Q: The target is nucleoid-associated protein EYP56_03015, from Planctomycetota.

Target sequence: MFKGLAGLGSLLKQAQLISGRIQGLTEELRKRRAVGSAGGGLVEIEVNGLMEVLSCRIDQSLVDQRDRELLEDLVTTAFNQAVGKSRELHAEAMREMTGGLEIPGLEDALSKVLGEGPAGKADKEAENEEEGRRPG

Starting nanobody: QVQLVESGGGLVQAGGSLRLSCTASGRTSSIYLMAWFRQAPGKEREFLATVIITGGRTYYMDSVKGRFTISRDKGKNTVYLQMDSLKPEDTAVYYCTADGVSDDDSTYWGQGTQVTVSS

A: Every structure and binding outcome here is a computed prediction, not a measurement.

Q: Numbering each chain sequentially, the first design is T28S/R57G. Binder Thr28 has no consistent target contact, while Arg57 in CDR2 forms a salt bridge with target Asp73. What happens?

A: The modelled interaction gets far weaker, and no reliable pose emerges. Losing the salt bridge is the likeliest cause, though the two substitutions are not tested separately.

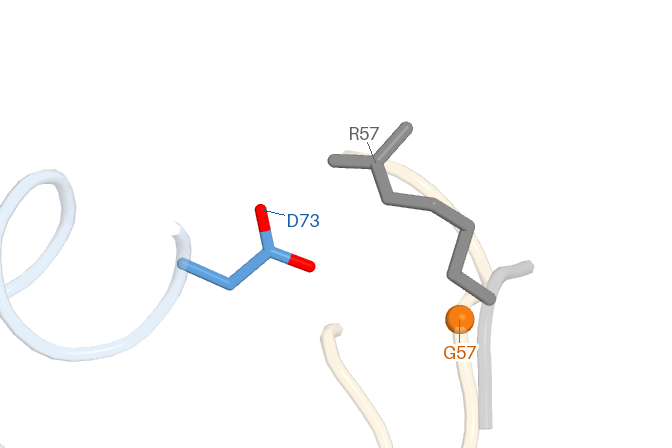
R57G beside target Asp73, with the old side chain gray, the new residue orange and the target blue. Here and below, any dashes link polar atoms that lie close in one sampled model; some don't hold up in repeat predictions, and the text doesn't count them.

Q: Binder Tyr59 lies against target Glu69, Leu70 and Asp73, and hydrogen-bonds to that aspartate. What does Y59L do?

A: It makes a much poorer predicted binder, which cannot be placed with confidence. Leucine is hydrophobic but has neither the flat ring nor the hydroxyl, and this partly acidic patch may need both.

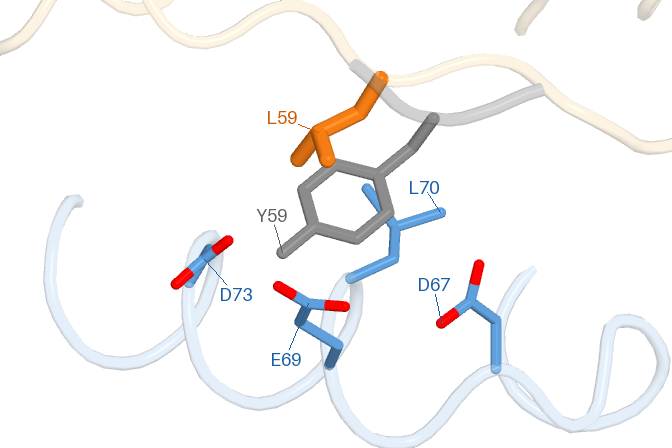
Y59L with target Asp67, Glu69, Leu70 and Asp73.

Q: In the binder's CDR3, Asp99 touches target Ala38 and hydrogen-bonds to the Gly39 backbone. Binder Ser106 hydrogen-bonds to target Lys85 and, through its backbone, to Gln81. How does D99T/S106E fare?

A: It is predicted to bind far more weakly, with no dependable pose. Either substitution could disturb those hydrogen bonds, so the blame cannot be assigned.

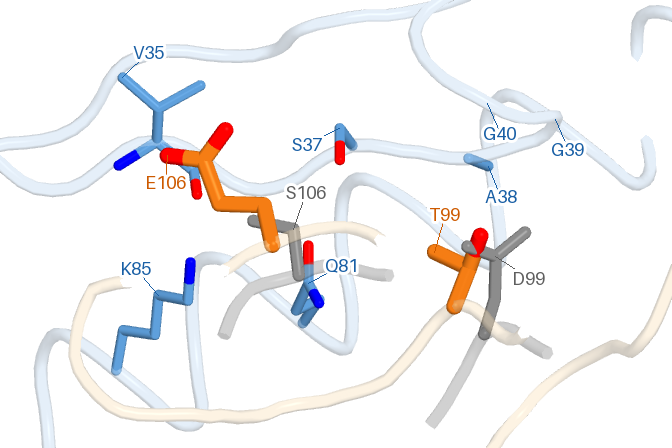
D99T/S106E with target Ala38, Gly39, Gln81 and Lys85.

Q: What about D105L? Binder Asp105, also in CDR3, only grazes target Gln81 and Lys85.

A: This is predicted to strengthen binding, and the design becomes the current lead. Leu105 lies along a target helix, against Gln81, Gly84, Lys85 and Glu88, and its backbone hydrogen-bonds to Gln81. Binder Trp109 also gains contact with target Gly40. Leucine may help by covering the space over the small Gly84, by removing a negative charge near Glu88, or both.

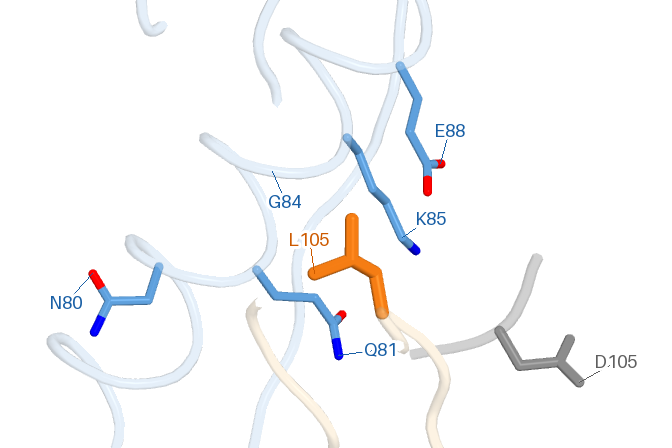
D105L with target Gln81, Gly84, Lys85 and Glu88, the old binder laid onto the new pose.

Q: With D105L carried forward, M34T/L105P replaces that helix-facing leucine along with binder Met34, a CDR1 residue without lasting target contact. What follows?

A: Predicted binding is about the same, so the current lead stays. Neither new residue keeps hold of the target, and the pose shifts. Binder Ser106 gains a hydrogen bond to target Lys85, and binder Thr107 replaces Trp109 against target Gly40. These contacts may compensate, or shedding Asp105 may matter more than gaining leucine.

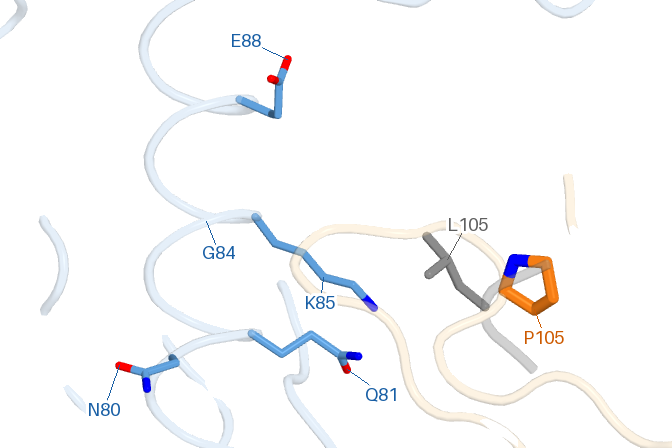
L105P with target Asn80, Gln81, Gly84, Lys85 and Glu88.

Q: D99S changes only the binder aspartate that meets target Ala38 and the Gly39 backbone. How does serine do?

A: The design is a far poorer predicted binder than the current lead, and its placement is uncertain. A carboxylate is a good acceptor for a backbone NH, and the shorter, neutral serine probably cannot hold this target loop in the same way.

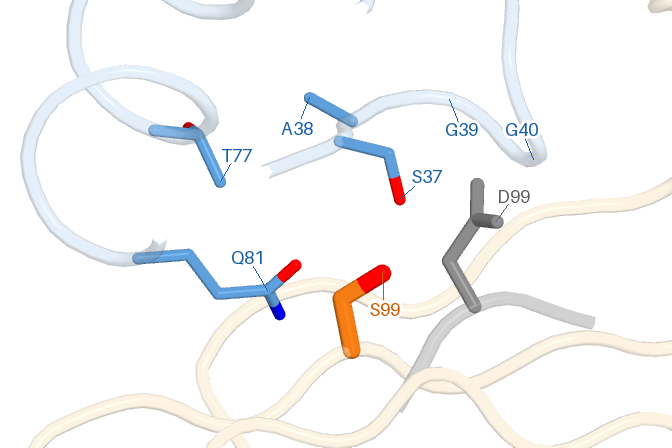
D99S with target Ser37, Ala38, Gly39 and Gly40.

Q: Binder Leu33 in CDR1 rests on target Thr77. What is the effect of L33Y?

A: It is predicted to weaken binding greatly. No trustworthy pose is available to show why, but the large, rigid ring may not fit the space that leucine occupies against the helix.

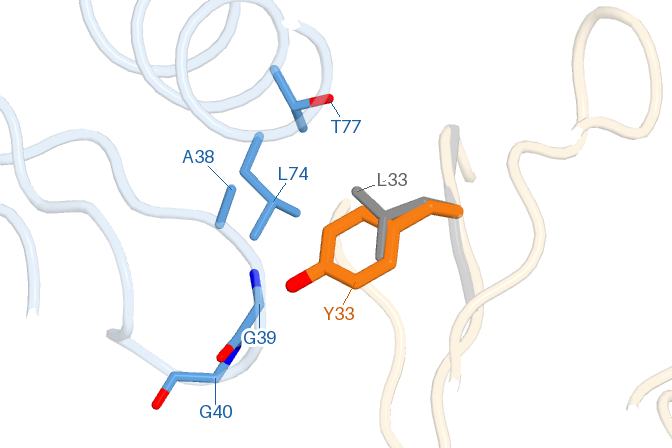
L33Y laid onto the earlier design's pose, with target Ala38, Gly39, Leu74 and Thr77.

Q: And I52S? Binder Ile52 in CDR2 sits against target Asp73.

A: The modelled interaction becomes much weaker. Ser52 hardly reaches Asp73. A polar side chain might seem a natural neighbor for aspartate, but isoleucine's bulk probably supplies a close fit and may shelter the polar bonds around Asp73 from water.

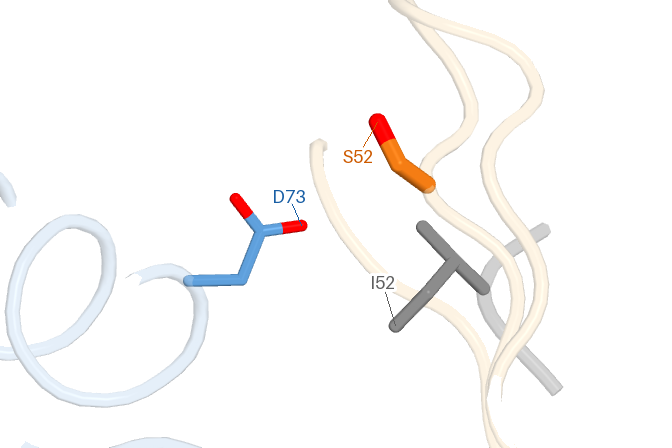
I52S beside target Asp73.

Q: Binder Tyr32 in CDR1 leans on target Thr77. How does Y32D compare with the current lead?

A: It is predicted to bind more tightly, so the current lead now carries Y32D/D105L. Asp32 still touches Thr77 and adds a hydrogen bond to it. Threonine's hydroxyl is a good partner for a carboxylate, which plausibly explains the gain.

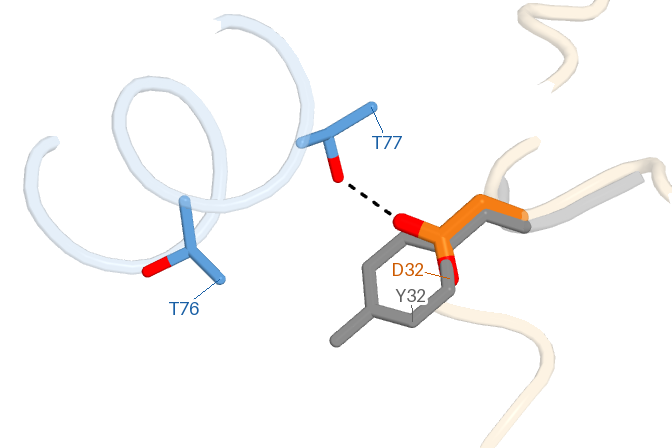
Y32D with target Thr76 and Thr77.

Q: L33V shortens the neighboring binder leucine, which also touches target Thr77. What comes of it?

A: The modelled interaction is essentially unchanged, and the substitution is not kept. Val33 contacts target Leu74 and Thr77, while binder Thr97 and Thr107 reach target Gly40. A compact hydrophobic residue seems sufficient here, and the added contacts bring no clear benefit.

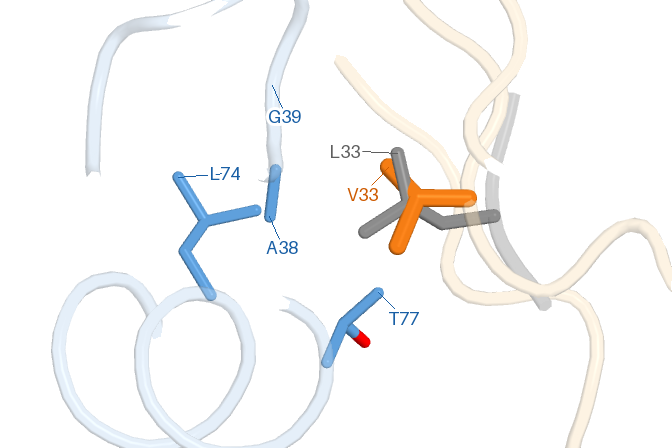
L33V with target Ala38, Gly39, Leu74 and Thr77.

Q: L33S/D99M alters binder Leu33, on target Thr77, and binder Asp99, on target Ala38 and Gly39. What is the result?

A: The pair is predicted to weaken binding sharply and leaves no credible pose. Methionine cannot reproduce aspartate's hydrogen bonding, and serine gives up hydrophobic surface. Given D99S, the change at 99 could be enough, so little can be concluded about Ser33.

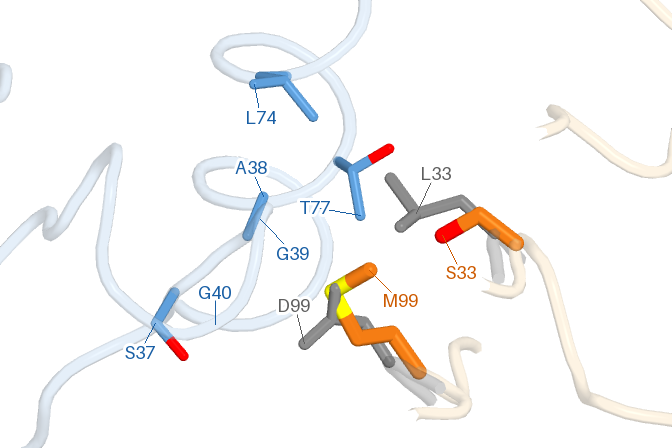
L33S/D99M with target Ala38, Gly39, Leu74 and Thr77.

Q: How about D99M/L105Q? It replaces the same loop-contacting aspartate, plus binder Leu105 along target Gln81, Gly84, Lys85 and Glu88.

A: This is a much poorer predicted binder, with no convincing placement. Since a design with proline at 105 holds level, losing Asp99 is the more probable cause, although glutamine may contribute.

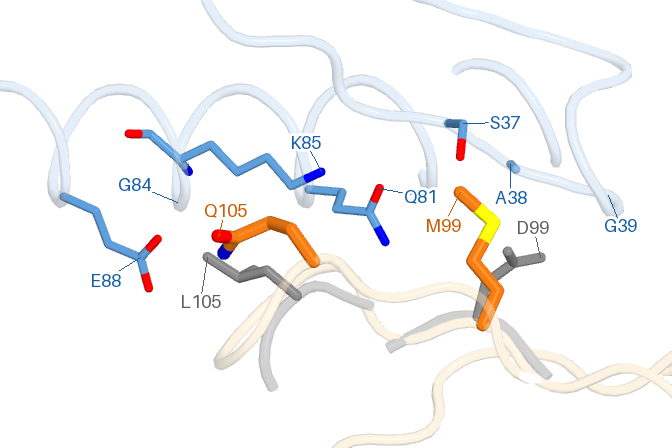
D99M/L105Q laid onto the earlier design's pose, with target Ala38, Gly39, Gln81, Gly84, Lys85 and Glu88.

Q: In the current lead, Ser106 only brushes target Gln81, while binder Asp99 still bonds to the target's Gly39 backbone. What does D99A/S106Q give?

A: A far weaker modelled interaction, again without a reliable pose. Alanine's side chain cannot hydrogen-bond, which fits a need for Asp99, but the effect of Gln106 is not isolated.

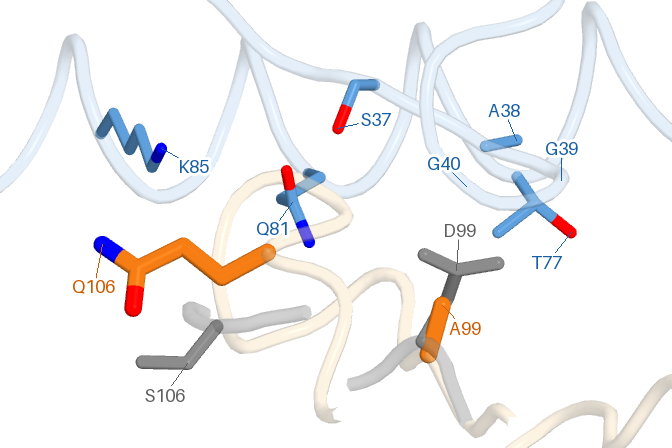
D99A/S106Q laid onto the earlier design's pose, with target Ala38, Gly39, Gln81 and Lys85.

Q: What if that binder serine, lightly touching target Gln81, changes alone through S106E?

A: Predicted binding holds level, and the current lead stands. Glu106 also just skims Gln81, so the position appears tolerant. That casts suspicion on D99T in the earlier D99T/S106E, with the caveat that Ser106 makes hydrogen bonds in the starting design that it lacks here.

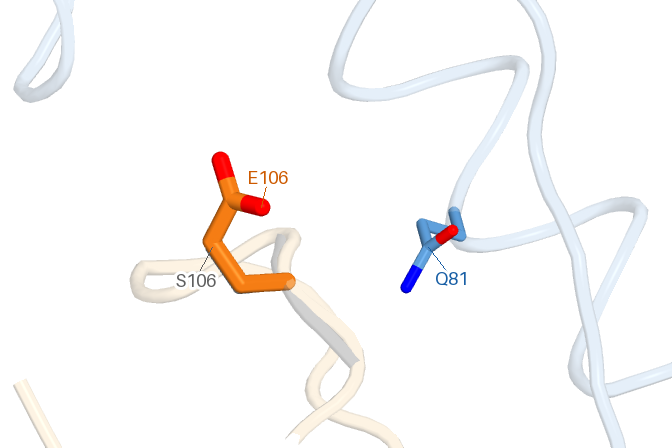
S106E beside target Gln81, the old binder laid onto the new pose.

Q: L33Q/R57I replaces the binder leucine on target Thr77 and the arginine paired with target Asp73. How does it turn out?

A: The design is predicted to bind much more weakly. Gln33 makes only glancing contact with target Ala38, Gly39, Leu74 and Thr77, and Ile57 has no stable partner. Both the lost salt bridge and the poorer packing at 33 could be responsible.

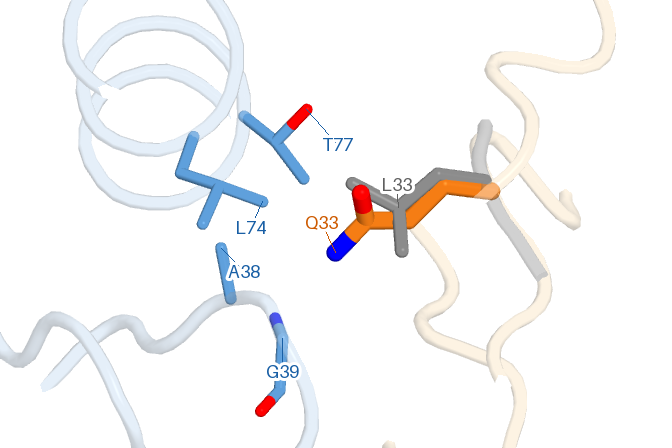
L33Q with target Ala38, Gly39, Leu74 and Thr77.

Q: L33V/T54R changes the binder leucine on target Thr77 together with binder Thr54, a CDR2 residue with no persistent target contact. What happens?

A: The modelled interaction gets stronger, making this the current lead. Val33 again meets target Leu74 and Thr77. Arg54 forms a salt bridge with target Asp73, hydrogen-bonds to its backbone and to Thr77, and lies against Thr76. Because L33V alone changes little, T54R probably drives the gain, its long, positive side chain reaching an acidic site that threonine cannot.

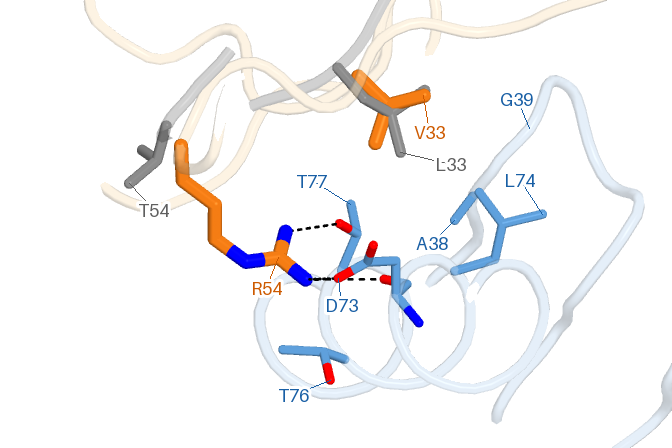
L33V/T54R with target Asp73, Leu74, Thr76 and Thr77.

Q: Which design is best overall?

A: The one carrying Y32D/L33V/T54R/D105L. It is predicted to bind far more tightly than the starting nanobody, with a confidently modelled interface.

Final sequence: QVQLVESGGGLVQAGGSLRLSCTASGRTSSIDVMAWFRQAPGKEREFLATVIIRGGRTYYMDSVKGRFTISRDKGKNTVYLQMDSLKPEDTAVYYCTADGVSDDLSTYWGQGTQVTVSS

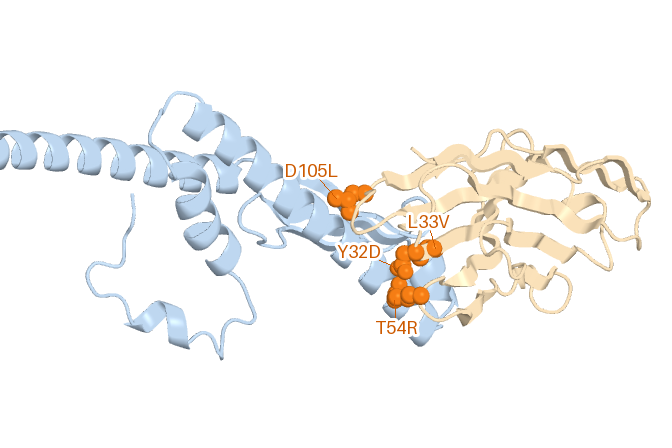
The whole final complex, with the target pale blue, the binder pale orange and the side chains that differ from the start as orange spheres.

Q: What does this target want from a binder?

A: The predictions favor surrounding target Asp73 with positive charge from binder Arg54 and Arg57, a ring and hydroxyl from Tyr59, and hydrophobic bulk from Ile52. Near target Thr77, they favor a hydrogen-bond acceptor at binder position 32 and a modest aliphatic residue, leucine or valine, at 33.

The target's Ala38 and Gly39 appear to call for binder Asp99, since every design replacing it is a much poorer predicted binder. Leucine is preferred to aspartate at binder position 105, though its packing may be dispensable, and position 106 can tolerate glutamate. The binder framework also takes part, with Phe37 and Phe47 on target Leu42, and binder Tyr60, Met61 and Asp62 around target Gln65, but no substitution tests these.

The predictions argue against serine at binder position 52, leucine at 59, tyrosine at 33 and giving up Asp99. Removing Arg57 or putting serine or glutamine at 33 also looks risky, although that evidence comes only from paired substitutions.